Reading a nanobody interface on ribosomal protein L7AE

The target is L7AE, an RNA-binding protein of the large ribosomal subunit, here from Eubacteriales. The site spans two helical stretches and the strands and loop between them, mixing hydrophobic patches with charged and polar side chains.

The target sequence, which may be one domain of the protein: MSENRIYSFIGLARKAGKVAAGDCAVESAIKRGKAACVILSEDASPNTEKKYLGICGAKGIPIIRFGARQRLGEILGKEMYSVIAVTDMGFASRIEEMIQDESNHDKLR

The starting nanobody: QVQLVESGGGLVQVGGSLRLSCVVSGSLGSIGPMGWYRQAPGKRREMVADIGFFGSTNYAGSVKGRFTISRDNAKKTSYLQMNNVKPEDTGVYYCRLKSVLDYWGQGTQVTVSS

Modelled complex:
Amino acid sequence: MSENRIYSFIGLARKAGKVAAGDCAVESAIKRGKAACVILSEDASPNTEKKYLGICGAKGIPIIRFGARQRLGEILGKEMYSVIAVTDMGFASRIEEMIQDESNHDKLR
Amino acid sequence: QVQLVESGGGLVQVGGSLRLSCVVSGSLGSIGPMGWYRQAPGKRREMVADIGFFGSTNYAGSVKGRFTISRDNAKKTSYLQMNNVKPEDTGVYYCRLKSVLDYWGQGTQVTVSS
């Protein structure tokens, strides 16, 4: 259920016009200095992963692994997305926090 | 290659203070949540504290109010300030970077003595 909250919140960010989705849109957002963070799907290809690790590392942009390509596509109105950029600091901070909380559940026991 | 190098461990007296540092080095920088975990002999590795890129922090109940996590994104470094240490704080402390890949340091020993 926690993952569904994160997907829903990404959908809200998209409705607010604060998501760039897909390789071309994400690269453009990074070049324009608008990407507050990049989310890479857990099933992204090794080539896509290597590309965005390089770009984000060079630009100092946080990159976070979350979600499945198909689920990101469903929320954002396409078949699949391997990579998205969140272009608003408030949404990016909250999404990071939610992902942190999800991955930390087992460690709080 | 990405490497996490912990430093600052050692012997500290009960009630004392110690500051751990974790530097991310290699071709890919620190660009995500960082955390500190610890493991005492015979116990599971447990979360101590974590901090997001944007500064949001979480603490284990057993260290809240005594430990403070911080980070310097420009230096790709995370810090764990340990105050008022107790014998149960003894263990190996591991730095973690939760980026695209899950990176762990090799650990630094903290021993609390009376």

Numbering is sequential along each chain and follows no antibody scheme. All structures and outcomes here are computed rather than measured, each effect coming from a comparison of predicted interfaces.

At the start, all three binding loops reach the target. P33 in CDR1 rests on target E96 and Q100, F53 and F54 in CDR2 gather around target P62, and V100 in CDR3 sits by target L53 and I63. Each mutant is made from, and compared with, the best design so far, called the working design.

Q: What happens with L101G, which removes a side chain from CDR3?

A: Predicted affinity is about the same, and the starting sequence remains the working design. The leucine only grazes target E49 and R65, so there is probably little to lose. Glycine makes no lasting contact, and hydrogen bonds from binder S56 and K98 to target E97 and S103 disappear without evident cost.

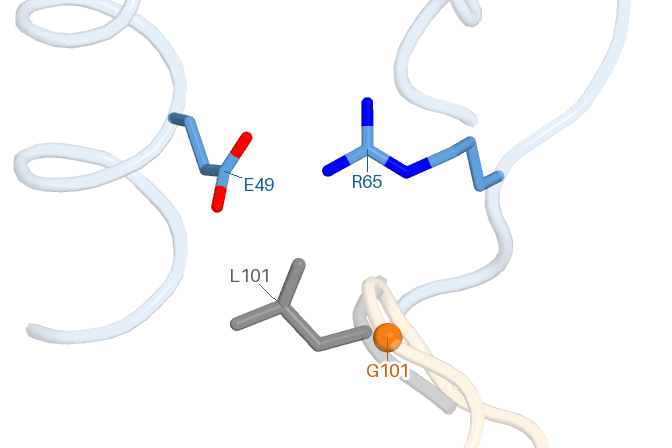
L101G beside target E49 and R65, with the old side chain gray, the new one orange and target residues blue. Each close-up shows one of several predicted models, with close polar atoms joined by dashes; the text follows the consensus of the predictions, so the two can differ.

Q: How does P33L in CDR1 fare?

A: It brings a predicted gain and becomes the working design. Proline touches target E96 and Q100, while leucine keeps only Q100. Elsewhere, binder I31 gains packing on target C56 and G60, and binder S56 trades its hydrogen bond to target E97 for a backbone hydrogen bond with Q100. Removing the rigid proline may let CDR1 settle more closely.

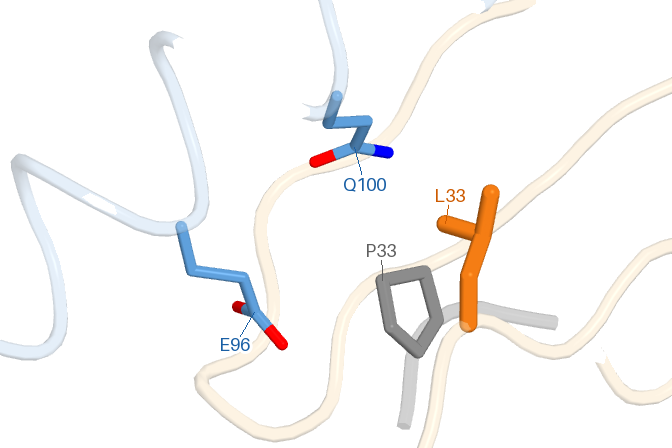
P33L with target E96 and Q100.

Q: What does G52L, adding a side chain in CDR2, do?

A: The prediction hardly moves, and the mutant is set aside. Leucine lies against target E96, E97 and Q100, where glycine makes scant contact, and binder F54 now reaches target A36. However, binder I31 leaves target C56, and binder D50 and S56 lose hydrogen bonds to target Q100. These changes may cancel.

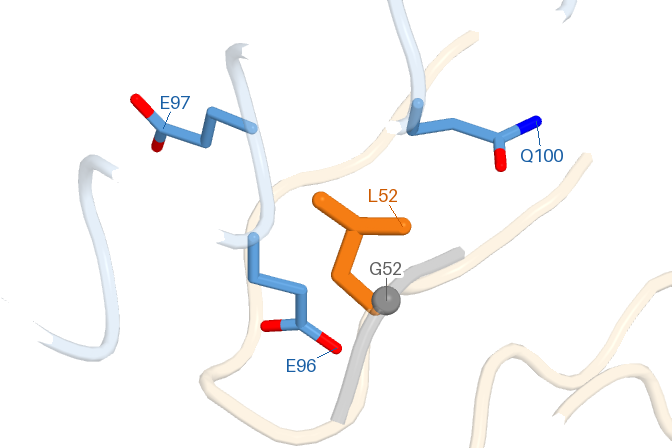
G52L with target E96, E97 and Q100.

Q: What about I31P + S56R + L101Y, one substitution in each loop?

A: There is no clear predicted change, so the working design stands. P31 picks up target P62 but gives up isoleucine's contacts with C56 and I63, including a backbone hydrogen bond. R56 forms salt bridges with target E97 and D101, and Y101 adds a hydrogen bond to target E49. The new polar contacts may merely offset what CDR1 loses.

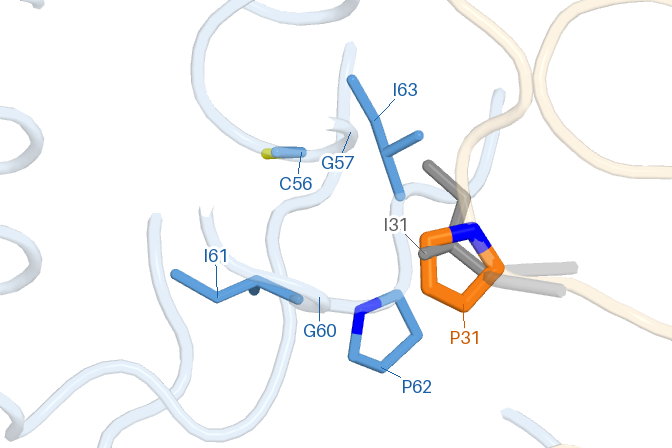
I31P with target C56, G57, G60, I61, P62 and I63.

Q: What follows from S30A in CDR1?

A: Predicted affinity stays level, and the substitution is not kept. Neither serine nor alanine holds a contact with the target here, so the hydroxyl appears dispensable.

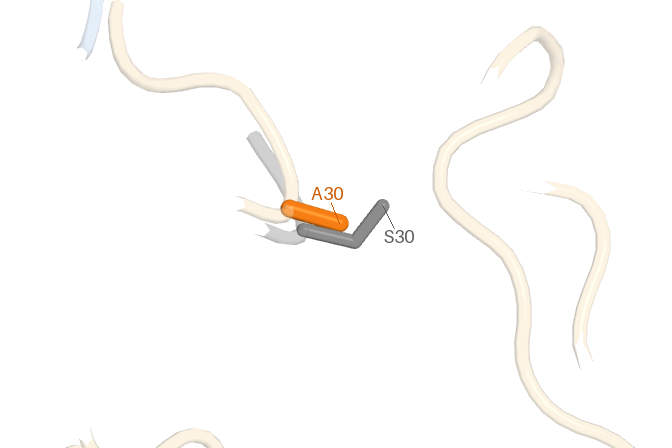
S30A, with no target residue near enough to draw.

Q: How does the design respond to F54G in CDR2?

A: This mutant is a poorer predicted binder and is dropped. The phenylalanine lies among target P62, M89, A92, S93 and E96. With glycine, the nanobody docks differently, and position 54 merely brushes target G57. The ring probably helps locate the binder on this largely nonpolar patch.

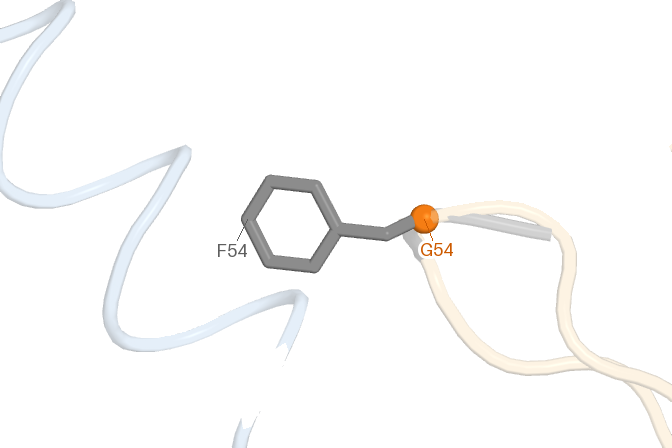
F54G, with the old binder superimposed on the new pose and no target residue near enough to draw.

Q: What does L101K, placing a charge in CDR3, do?

A: It is expected to leave affinity about where it is, and leucine stays. Packing on target L53 is exchanged for a salt bridge with target E49, while binder R96 comes near the similarly charged target K107. Exposed salt bridges often earn little, because water already solvates both partners well.

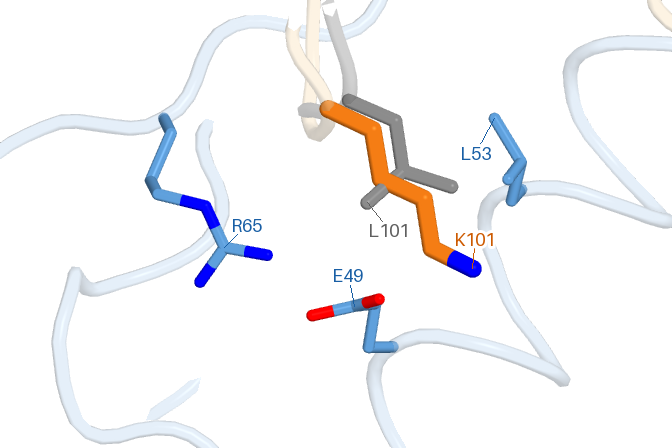
L101K with target E49, L53 and R65.

Q: And V100T, also in CDR3?

A: The predicted loss is large, so valine stays. It nestles among target L40, E49, L53, I63 and R65, with a backbone hydrogen bond to R65. Threonine retains only the packing on L53 and R65, and binder L28 and I31 lose contacts too. The two side chains have nearly the same shape, which suggests that this hydrophobic pocket poorly accommodates a hydroxyl in place of a methyl.

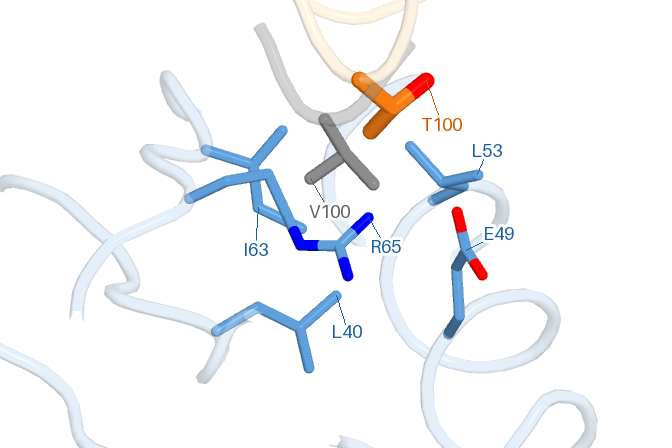
V100T with target L40, E49, L53, I63 and R65.

Q: What comes of L33F + F54Y + R96K, spread across the three loops?

A: Predicted binding is much the same, and none is carried forward. F33 touches target E96 as well as Q100. Y54 preserves the phenylalanine's contacts and adds a hydrogen bond to the backbone of target A36, while K96 has no regular partner. Position 54 seems to accept another aromatic ring, although the combination could hide opposing effects.

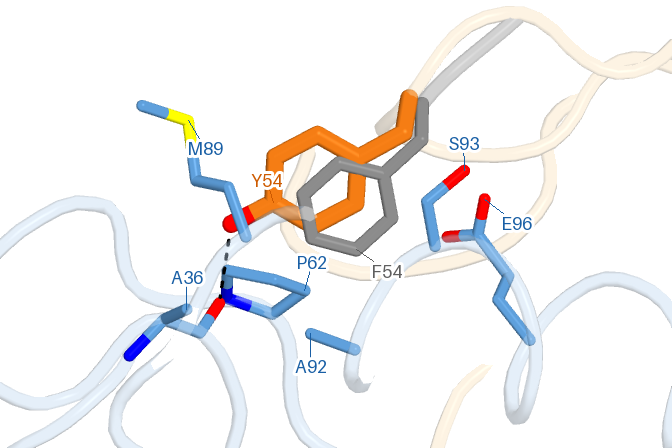
F54Y with target A36, P62, M89, A92, S93 and E96.

Q: How does L28I, moving a side-chain branch in CDR1, turn out?

A: It is neutral in the prediction, and leucine is retained. Leucine rests on target L53, whereas isoleucine only skims target G57. Binder N58 gains contact with target N104, which may compensate.

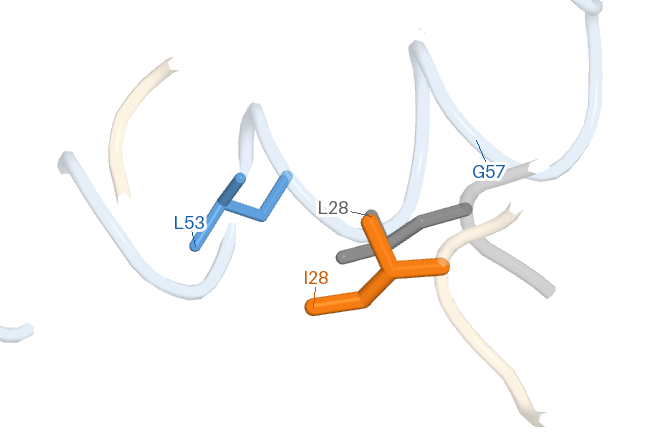
L28I with target L53 and G57.

Q: What happens when S30A + I31P + G52L are made together in CDR1 and CDR2?

A: Predicted affinity is higher, and all three enter the working design. A30 now touches target C56. P31 fits against target G60, I61 and P62, this time preserving the backbone-to-backbone hydrogen bond with I63. L52 covers target E96, E97 and Q100. Binder F54 also reaches target A36, and framework K76 bonds to the backbone of target G57, though hydrogen bonds to target Q100 are lost.

S30A and G52L are each neutral alone, and I31P is never tested alone. The substitutions may cooperate in seating both loops, but none can be given the credit.

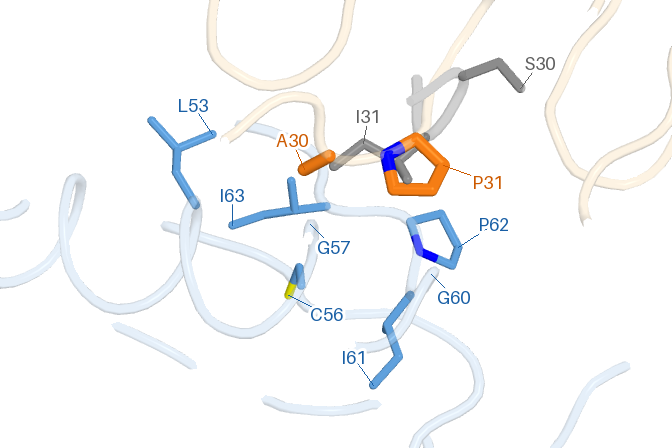
I31P and S30A with target L53, C56, G57 and G60 through I63.

Q: What does S56R in CDR2 do by itself?

A: It is expected to enhance affinity and joins the working design. Serine hydrogen-bonds to target E97. The longer arginine lies along E97 and reaches target D101 to form a salt bridge, so its positive charge plausibly suits this acidic helix face. The earlier neutral combination containing S56R suggests that the benefit depends on the surrounding residues.

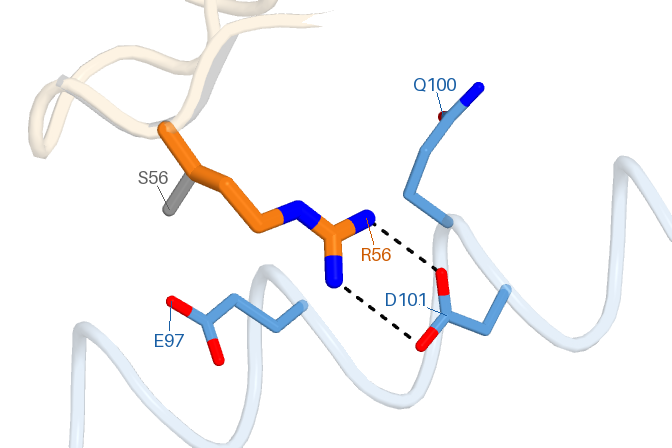
S56R with target E97, Q100 and D101.

Q: How does F53M + F54T + V100E, in CDR2 and CDR3, compare?

A: It is a far poorer predicted binder and is discarded. M53 extends from target P62 to I63, I64 and E96, while T54 gains hydrogen bonds to target S93 and E96 but loses A36. E100 replaces valine's packing with a salt bridge to target R65, close to the negative target E49. The binder shifts and CDR1 sheds contacts. A charge in the valine pocket and the missing rings are all plausible causes.

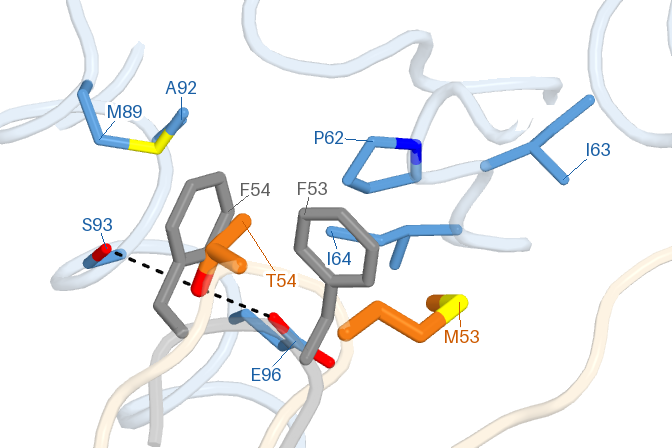
F54T and F53M with target P62, I63, I64, M89, A92, S93 and E96.

Q: What results from L28P + R56I + R96W, again one in each loop?

A: Predicted affinity is much lower, and the working design is unchanged. P28 still touches target L53, and position 96 remains without a stable partner. I56 keeps contact with target E97 but cannot form the salt bridge to D101, and binder K76 loses its bond to target G57. These losses may contribute, but they do not fully explain so large a drop.

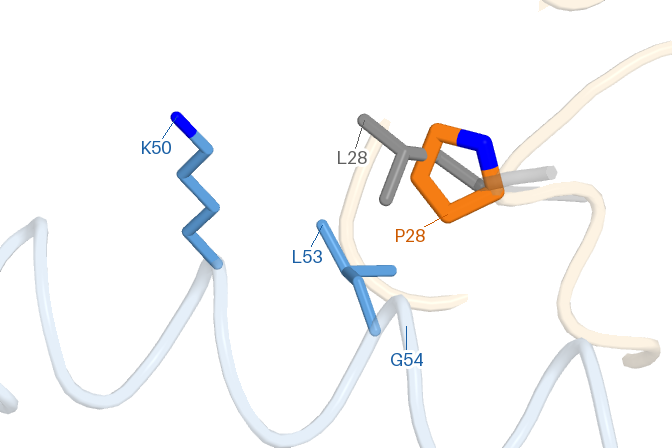
L28P with target K50, L53 and G54.

Q: What is the effect of F53R in CDR2?

A: It is expected to reduce affinity sharply, so phenylalanine stays. F53 leans on target P62 and makes a backbone hydrogen bond to target E96. The mutant cannot be placed reliably on the target, leaving no new contacts to interpret. A charged group may be ill suited to the nonpolar surface around P62.

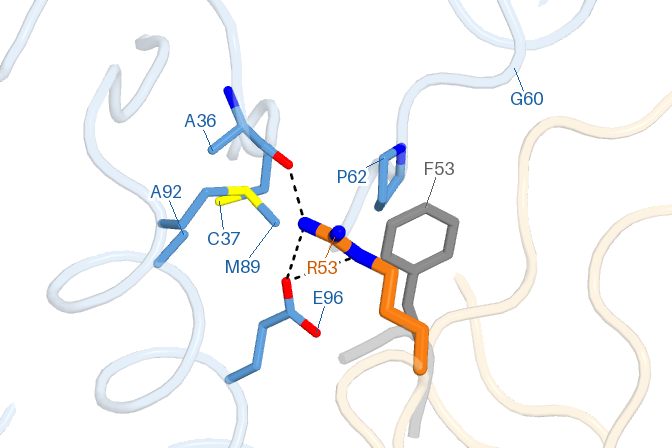
F53R with target A36, C37, G60, P62, M89, A92 and E96.

Q: Where does P31Y + F54G + V100P, involving all three loops, lead?

A: It leads to a large predicted loss and is not adopted. The original residues engage the target's G60 to I63 stretch, its M89 patch and its L40 pocket, respectively. No dependable binding arrangement emerges for the mutant. The result agrees with the earlier sensitivity of binder positions 54 and 100, but the individual effects cannot be separated.

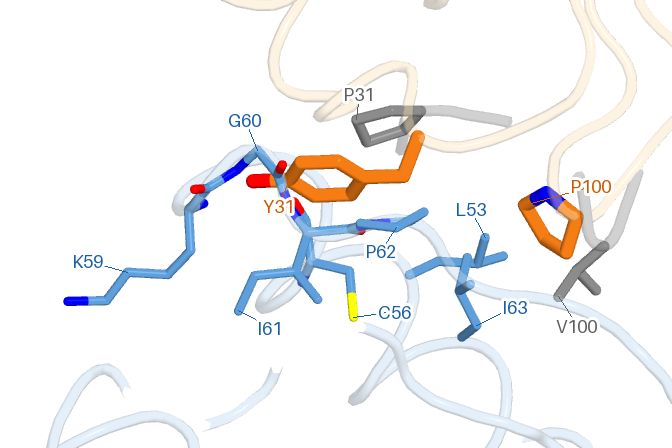
V100P and P31Y, with the mutant superimposed on the earlier design's pose, beside target L53, C56 and K59 through I63.

Q: What does S99W, enlarging a CDR3 side chain, bring?

A: Predicted affinity is lower, and serine stays. Serine makes only glancing contact with target L53, I63 and R65, whereas tryptophan presses against L53 and I63. Meanwhile, binder P31 loses target P62 and binder F54 loses target A36. The bulky ring may gain its own contacts by unseating the other loops.

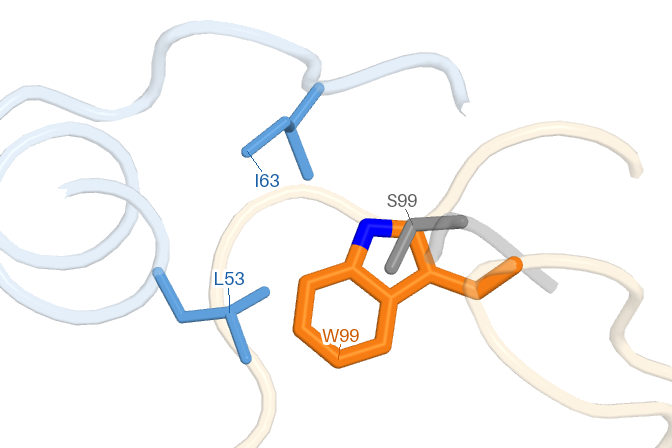
S99W with target L53 and I63.

Q: How does F54L in CDR2 fare?

A: The predicted loss is large, and phenylalanine is retained. Leucine keeps target M89, A92 and S93 and the backbone hydrogen bond, but no longer packs against A36, P62 or E96. Binder L28 also leaves target L53, and binder P31 loses its backbone bond with target I63. Hydrophobicity alone seems insufficient without a broad, flat ring. The contacts do not show why leucine costs more than glycine does in an earlier working design.

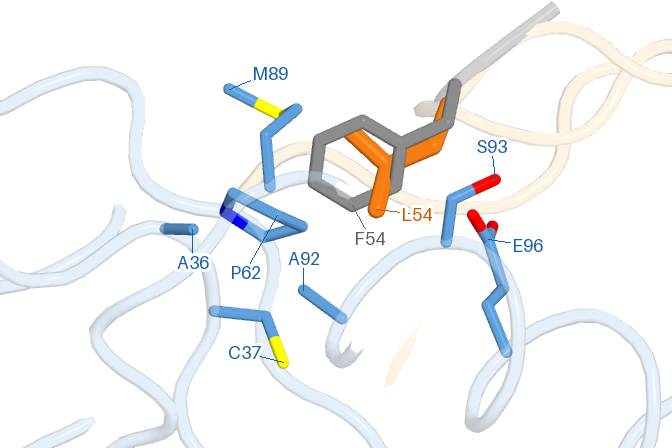
F54L with target A36, C37, P62, M89, A92, S93 and E96.

The best design overall carries S30A + I31P + P33L + G52L + S56R. It is a far better predicted binder than the starting nanobody, and its interface is modelled with confidence.

Its sequence: QVQLVESGGGLVQVGGSLRLSCVVSGSLGAPGLMGWYRQAPGKRREMVADILFFGRTNYAGSVKGRFTISRDNAKKTSYLQMNNVKPEDTGVYYCRLKSVLDYWGQGTQVTVSS

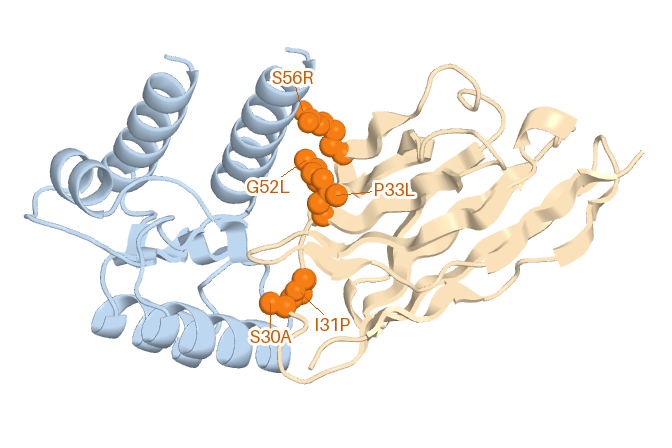
The whole final complex, with the target pale blue, the binder pale orange and side chains that differ from the start as orange spheres.

For this target, the predictions favor a binder built on nonpolar anchors: phenylalanine at 53 against target P62, an aromatic ring at 54 spanning target P62, M89 and A92, and valine at 100 in the pocket lined by target L40, L53 and I63. Around these, they favor leucine at 33 on target Q100 and arginine at 56 facing target E97 and D101. Binder A30, P31 and L52 are favored as a set, with the backbone bond from position 31 to target I63 intact. Binder position 101 is permissive.

The predictions argue against polar or charged side chains at binder position 100, arginine at 53, loss of the ring at 54 and a bulky tryptophan at 99. They favor added contacts only where the existing anchors stay seated.